Carboxylates are awkward groups to cover. Water solvates them well, so a binder that buries one must repay the lost hydration with hydrogen bonds or an opposite charge. This site, on a nucleotidyltransferase from Thermoplasmata archaeon HGW-Thermoplasmata-1, presents aspartates on a loop and neighbouring strands, with an arginine among them and hydrophobic side chains nearby.

Target sequence: MDTHALIKIKEFKKELEDANVDPDRVVFFGSRTTDNYRDDSDIDLLVVSKKFRGVNVLKRGVMLYKHWNLDYPVDFICLTPEEFNERKNRFSIVSEALVAGVVV

Starting antibody Fv: VH: EVQLQESGPSLVKPSQTLSLTCSVTGVSITNNRWNWIRKFPGNKFEYMGYIEDEESTDYNPSLKSRISFTRDTSKNQFYLKLNSVTTEDTATYYCAIIKRFIWGAGTTVTVSS VL: DVVMTQSPVSLPVSLGDQASISCRSSQSLLNIYGILYLHWFLQKPGQSPKLLIYKALVRTSGVPDRFSGSGSGTDFTFKISRVEAEDLGVYFCFQDLNGFATFGGGTKLEIK

All structures and binding changes here come from computation on predicted interfaces, not from measurement. HC and LC mark the binder's heavy and light chains, each numbered sequentially, and residues without a chain label belong to the target. Each round modifies the template, the best design so far.

## Round 1: HC 32 and LC 55

With HC Asn32His and LC Lys55Val, the binder is predicted to perform far worse than the template. HC Asn32 rests against target Asp40, while LC Lys55 forms a salt bridge with Asp75 and a hydrogen bond to the Val74 backbone. Valine can do neither, a plausible cause, but the variant cannot be placed reliably.

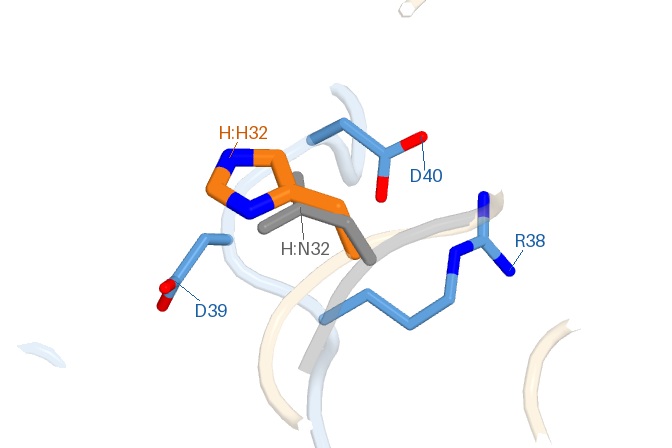
HC Asn32His, laid onto the template's pose, with the old side chain gray, the new one orange and target Arg38, Asp39 and Asp40 blue. Here and below, any dashes link polar atoms that lie close in one sampled model; the discussion ignores those that don't recur across predictions.

## Round 2: HC 99 and LC 36, 37 and 57

The variant combining HC Lys99Arg with LC Leu36Asp, Tyr37Ser and Leu57Val is a much weaker predicted binder. In the template, HC Lys99 grazes the acidic loop, both LC leucines contact target Leu58, and LC Tyr37 hydrogen-bonds to Asp75. Shorter side chains may fall short of these partners, though no dependable pose emerges to show it.

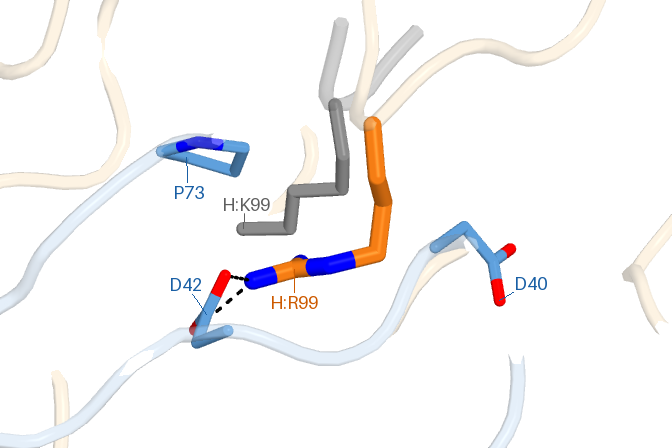
HC Lys99Arg with target Asp40, Asp42 and Pro73.

## Round 3: HC 32 and LC 33

Applying HC Asn32Ile and LC Tyr33Lys yields a tighter modelled binder. LC Tyr33, in CDR-L1, lies against target Ile77 and Ile93. Lysine keeps the Ile77 contact and adds salt bridges to Asp44 and Asp75, a likely source of the gain. HC position 32 still touches Asp40, while HC Glu52 loses its packing against Arg38. Both replacements enter the template.

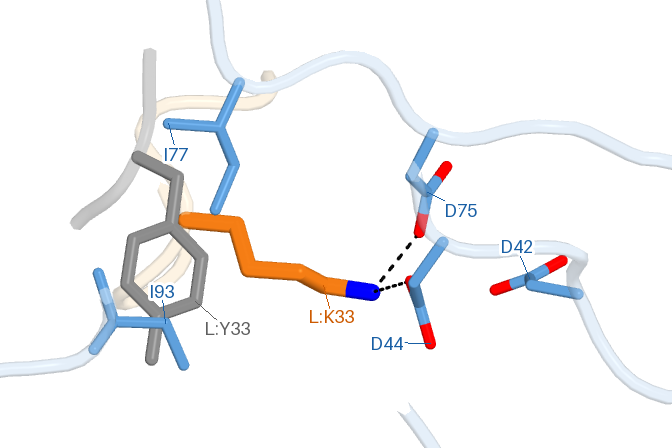
LC Tyr33Lys with target Asp42, Asp44, Asp75, Ile77 and Ile93.

## Round 4: HC 32 and LC 54

The predicted outcome of HC Ile32Met and LC Tyr54Val is essentially no change. Methionine reaches target Asp39 as well as Asp40, and HC Lys99 gains a salt bridge to Asp42. At framework position LC 54, valine gives up the tyrosine's contact with Tyr65. Gains and losses may cancel, and the template stays.

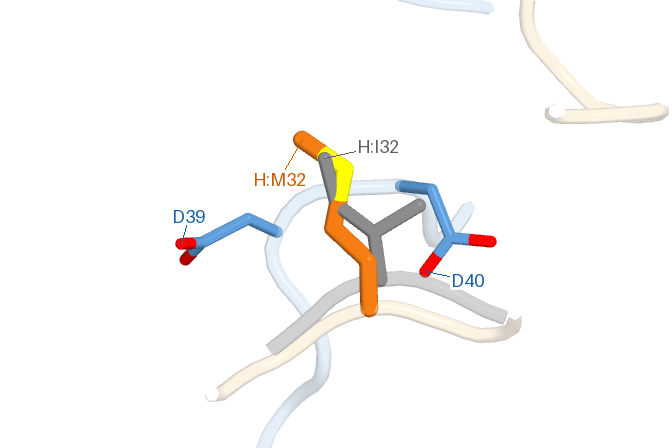
HC Ile32Met with target Asp39 and Asp40.

## Round 5: HC 33 and 52

The binder bearing HC Arg33Leu and Glu52Arg is expected to stick less well than the template. Leucine preserves the packing against target Arg38 and the backbone hydrogen bond to Asp40, while removing a close like charge. However, the new HC Arg52 lies against Arg38 where a glutamate had been, so the repulsion may simply have moved.

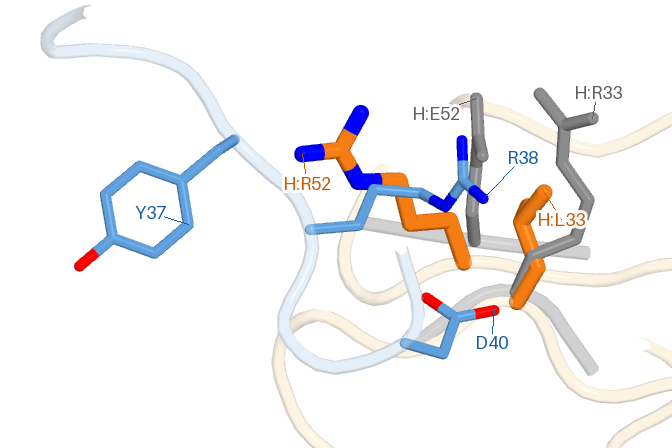
HC Arg33Leu and Glu52Arg with target Tyr37, Arg38 and Asp40.

## Round 6: HC 53 and LC 37

The form with HC Asp53Asn and LC Tyr37Arg performs better than the template in the model. At LC 37, a hydrogen bond to target Asp75 becomes a salt bridge, and HC Lys99 pairs with Asp42. Neither residue at HC 53 makes a steady contact, which suggests that the arginine matters more. Both replacements carry forward.

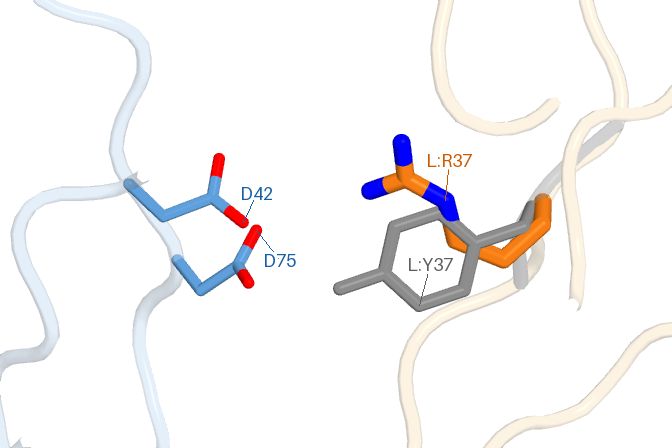
LC Tyr37Arg with target Asp42 and Asp75.

## Round 7: HC 97 and 100

With HC Ile97Leu and Arg100Phe, the variant is a far weaker predicted binder. The original CDR-H3 residues only brush the target, HC Ile97 at Asp40 and HC Arg100 at Asp71 and Pro73. Losing a cation near aspartates could hurt, but these faint contacts do not explain the drop, and the variant's pose is uncertain.

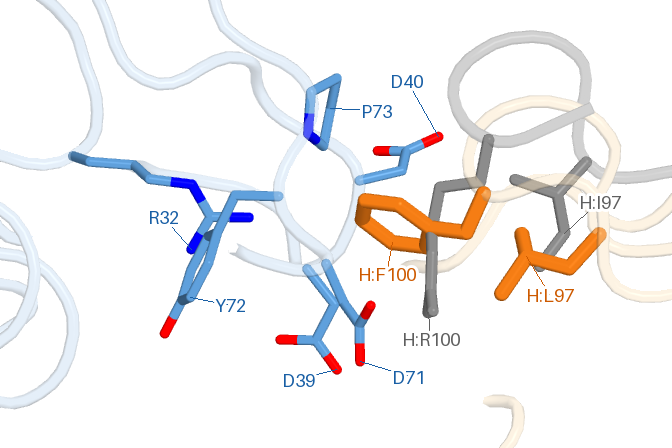
HC Arg100Phe and Ile97Leu with target Arg32, Asp39, Asp40, Asp71, Tyr72 and Pro73.

## Round 8: HC 54 and 100, LC 31 and 34

Together, HC Glu54Asp and Arg100Lys with LC Asn31Asp and Gly34Asn yield a tighter predicted binder. HC Lys100 settles against target Pro73, which the arginine only skimmed, and LC Asn34 lightly touches Val57, Leu58 and Arg87. Neither new aspartate has a steady partner. HC Asn53 gains contact with Arg38, while LC Leu36 loosens from Leu58. No single cause stands out, and all four join the template.

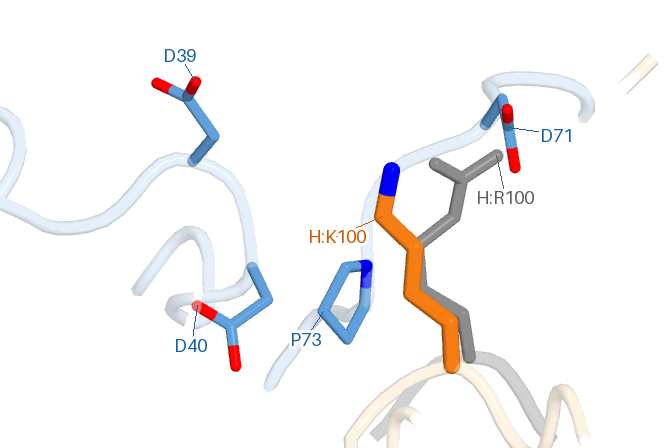
HC Arg100Lys with target Asp39, Asp40, Asp71 and Pro73.

## Round 9: HC 53 and 100, LC 37 and 99

The computed outcome of HC Asn53Asp and Lys100Arg with LC Arg37Tyr and Gly99Asp is a large loss. LC 37 reverts from a salt bridge to a hydrogen bond with target Asp75, HC 100 shifts from Pro73 to Tyr72, and HC 53 leaves Arg38. HC Lys99 also loses its bridge to Asp42, and LC Asp99 finds no partner. Weaker charge pairing is a reasonable explanation.

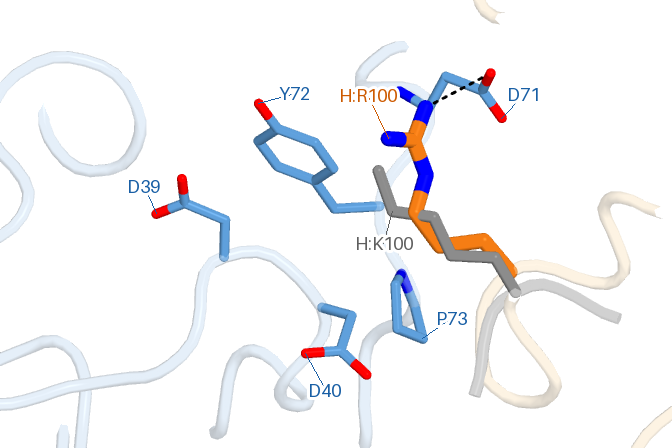
HC Lys100Arg with target Asp39, Asp40, Asp71, Tyr72 and Pro73.

## Round 10: HC 31 and LC 35

A binder carrying HC Asn31Ser and LC Ile35Gln is predicted to stick far less well. HC Asn31, in CDR-H1, hydrogen-bonds to target Asp39 and the Tyr37 backbone, whereas the shorter serine keeps only a backbone-to-backbone bond with Asp39. LC Gln35 stays against Asp75 and adds hydrogen bonds to Tyr65 and the Phe76 backbone. New hydrogen bonds evidently need not make up for lost ones.

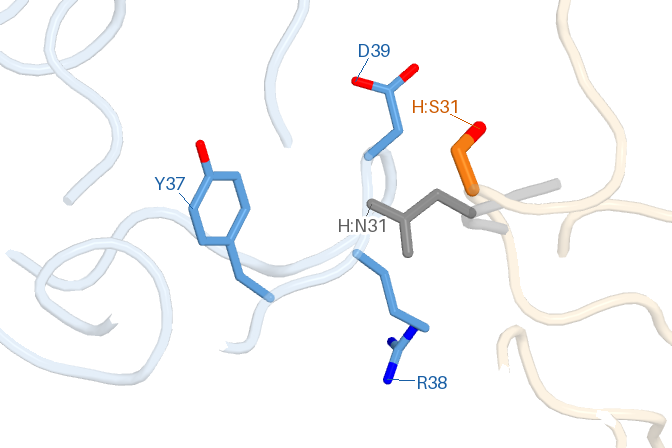
HC Asn31Ser with target Tyr37, Arg38 and Asp39.

## Round 11: HC 33 and 52

In the model, the form with HC Arg33Tyr and Glu52Asp performs far worse than the template. Tyrosine still lies against target Arg38, but the backbone hydrogen bond to Asp40 disappears, as does the salt bridge from HC 52 to Arg38. Relieving the like-charge contact apparently does not offset this looser hold on the loop.

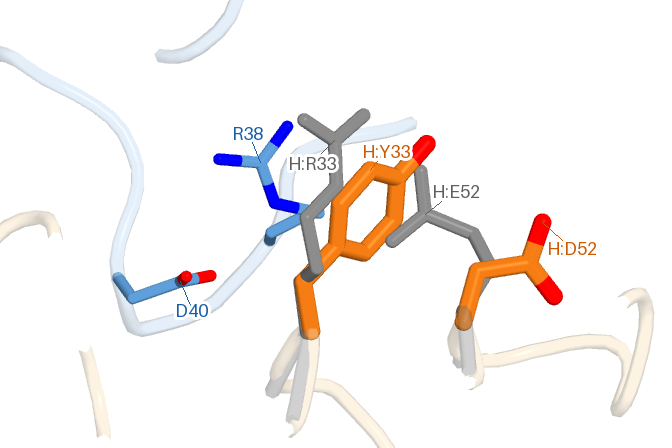
HC Arg33Tyr and Glu52Asp with target Arg38 and Asp40.

## Round 12: HC 53 and LC 32, 33 and 35

Combining HC Asn53Arg with LC Ile32Leu, Lys33Arg and Ile35Phe gives a much weaker predicted binder. LC Arg33 retains both salt bridges, LC Phe35 extends to target Phe76 and Ile77, and HC Arg53 adds hydrogen bonds to Asn36 and the Tyr37 backbone. LC 32 loses a faint touch on Ile93. The contacts hardly explain the result, although extra bulk or another cation beside Arg38 might.

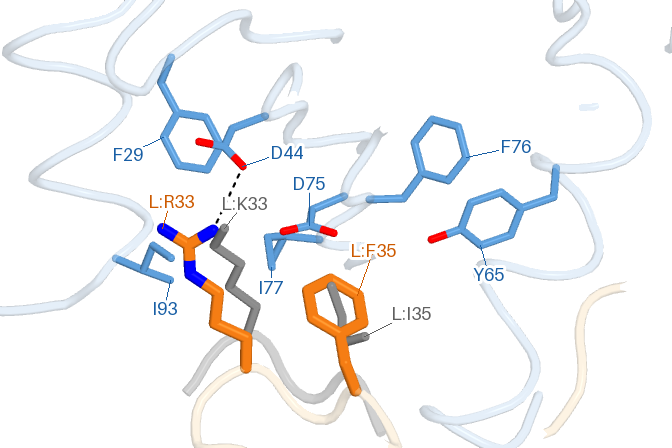
LC Lys33Arg and Ile35Phe with target Phe29, Asp44, Tyr65, Asp75, Phe76, Ile77 and Ile93.

## Round 13: HC 32 and 52

HC Ile32Leu and Glu52Asp leave predicted binding about unchanged, and the template stays. Leucine contacts target Asp39 as well as Asp40, and this time HC Asp52 keeps the salt bridge to Arg38. The shorter acid can therefore serve, which shifts suspicion for round 11 toward HC Arg33Tyr.

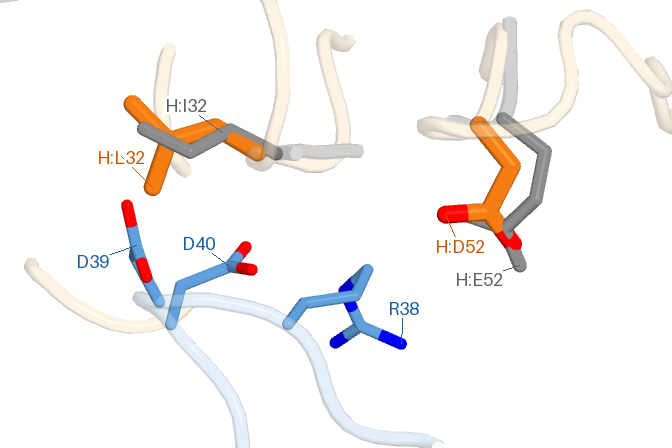
HC Ile32Leu and Glu52Asp with target Arg38, Asp39 and Asp40.

## Round 14: HC 32 and 33

The binder bearing HC Ile32Tyr and Arg33Tyr is expected to stick far worse than the template. Both tyrosines touch target Asp40, and HC 33 keeps its backbone hydrogen bond. Their neighbour HC Asn31, however, loses its hydrogen bonds to Tyr37 and Asp39. The rings probably disturb how CDR-H1 sits on the acidic loop.

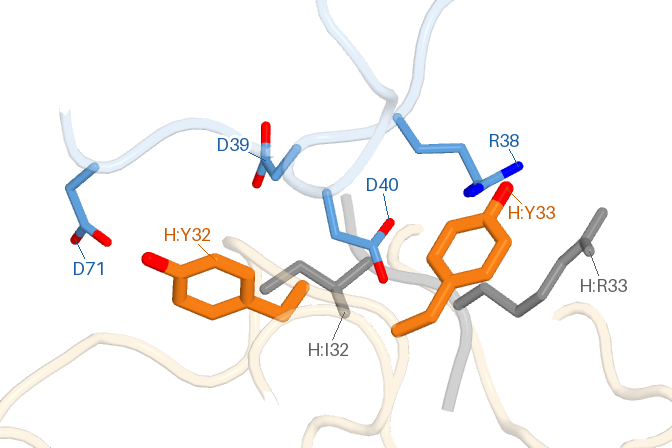
HC Arg33Tyr and Ile32Tyr with target Arg38, Asp39, Asp40 and Asp71.

## Round 15: HC 53 and LC 54

With HC Asn53Asp and LC Tyr54Leu, predicted performance is on a par with the template, which is retained. HC 53 loses contact with target Arg38, and leucine only grazes Tyr65 where the tyrosine packed. Both contacts seem dispensable, so HC Asn53Asp is unlikely to be the main cause of the loss in round 9.

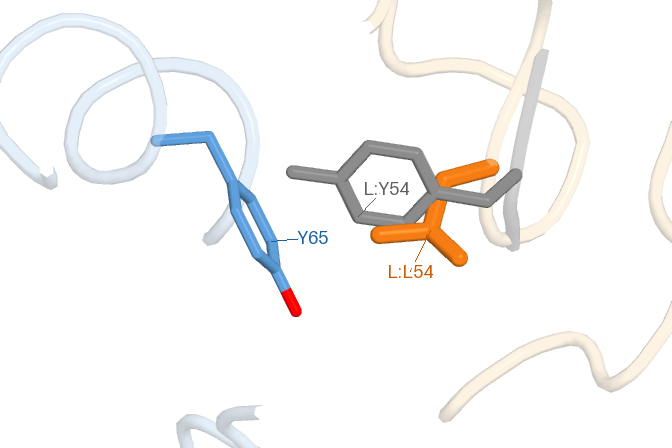
LC Tyr54Leu with target Tyr65.

## Round 16: HC 52 and LC 55

The variant with HC Glu52Met and LC Lys55Asp is a far weaker modelled binder. Methionine cannot maintain the salt bridge to target Arg38. LC Lys55, in CDR-L2, bonds to Tyr65, the Val74 backbone and Asp75, and an aspartate there would likely face like charge. With no trustworthy pose, this reasoning rests on the template's contacts.

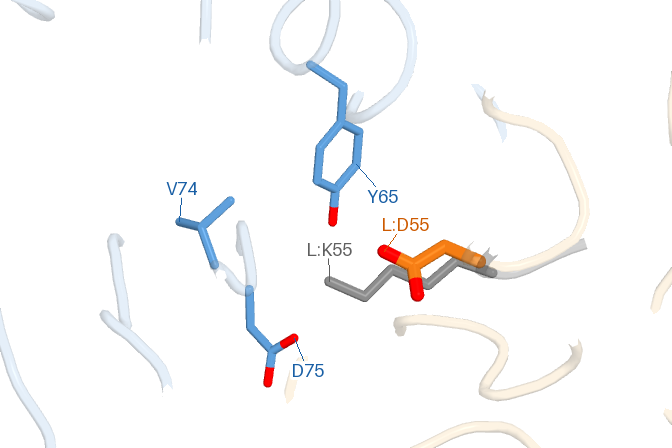
LC Lys55Asp, laid onto the template's pose, with target Tyr65, Val74 and Asp75.

## Round 17: LC 37 and 55

LC Arg37Phe and Lys55Tyr yield a much looser predicted binder. Both original residues form salt bridges with target Asp75. Phenylalanine makes no steady contact, while tyrosine packs against Tyr65 and hydrogen-bonds to Asp75 but misses the Val74 backbone. A neutral donor appears to be a poor substitute for these cations.

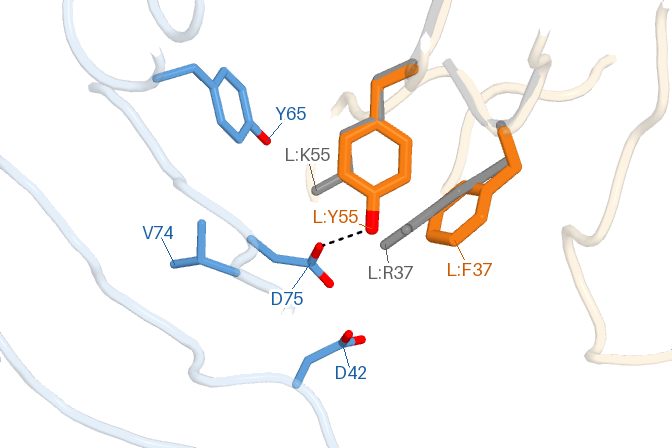
LC Lys55Tyr and Arg37Phe with target Asp42, Tyr65, Val74 and Asp75.

## Round 18: HC 31 and LC 36

The predicted outcome of HC Asn31Tyr and LC Leu36Tyr is a large loss. HC Tyr31 keeps the packing and backbone pairing with target Asp39 but loses the asparagine's other hydrogen bonds. LC Tyr36 makes firmer contact with Leu58, while LC Lys33 leaves Ile93. As in round 10, the missing amide is a likely cause.

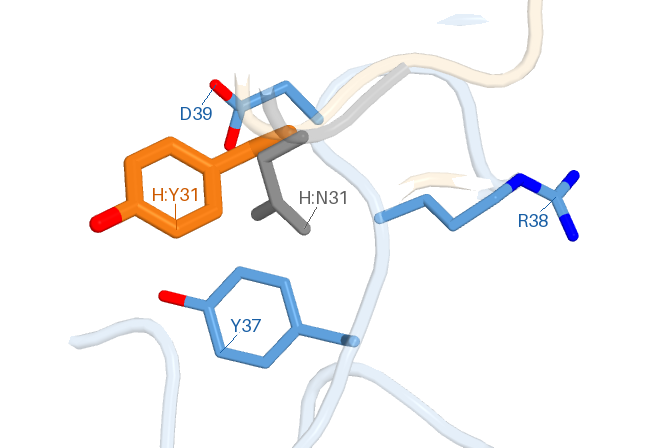
HC Asn31Tyr with target Tyr37, Arg38 and Asp39.

## The resulting design

The best design is the template from round 8, predicted to bind far better than the start and with a confidently modelled interface. It carries HC Asn32Ile, Asp53Asn, Glu54Asp and Arg100Lys, and LC Asn31Asp, Tyr33Lys, Gly34Asn and Tyr37Arg.

Final sequence: VH: EVQLQESGPSLVKPSQTLSLTCSVTGVSITNIRWNWIRKFPGNKFEYMGYIENDESTDYNPSLKSRISFTRDTSKNQFYLKLNSVTTEDTATYYCAIIKKFIWGAGTTVTVSS VL: DVVMTQSPVSLPVSLGDQASISCRSSQSLLDIKNILRLHWFLQKPGQSPKLLIYKALVRTSGVPDRFSGSGSGTDFTFKISRVEAEDLGVYFCFQDLNGFATFGGGTKLEIK

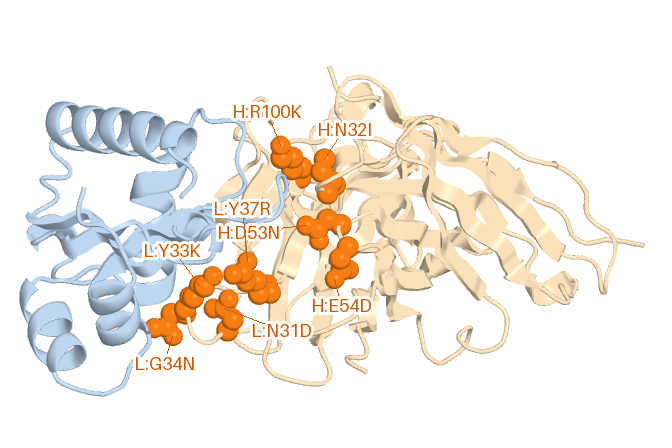
The final complex, with the target pale blue, the binder pale orange and side chains that differ from the start as orange spheres.

Because the replacements came in groups, preferences at single positions remain inferences. The predictions favor cations around target Asp75: LC Lys33, which also reaches Asp44, LC Arg37 and LC Lys55. On the acidic loop, they favor the amide of HC Asn31 at Tyr37 and Asp39, an aliphatic residue at HC 32, arginine at HC 33, lysine at HC 99 for Asp42, and an acid at HC 52 for Arg38. HC Lys100 rests on Pro73, and LC Leu30, Leu57 and Val58 supply hydrophobic contact with the helix bearing Leu58, Val62 and Tyr65, while LC 54 tolerates smaller side chains.

The predictions argue against removing cations near Asp75, placing aromatic rings at HC 31 to 33, and putting arginine at HC 52 or 53 beside Arg38. Added contact area does not appear to compensate for a lost charge pair or a well-placed hydrogen bond.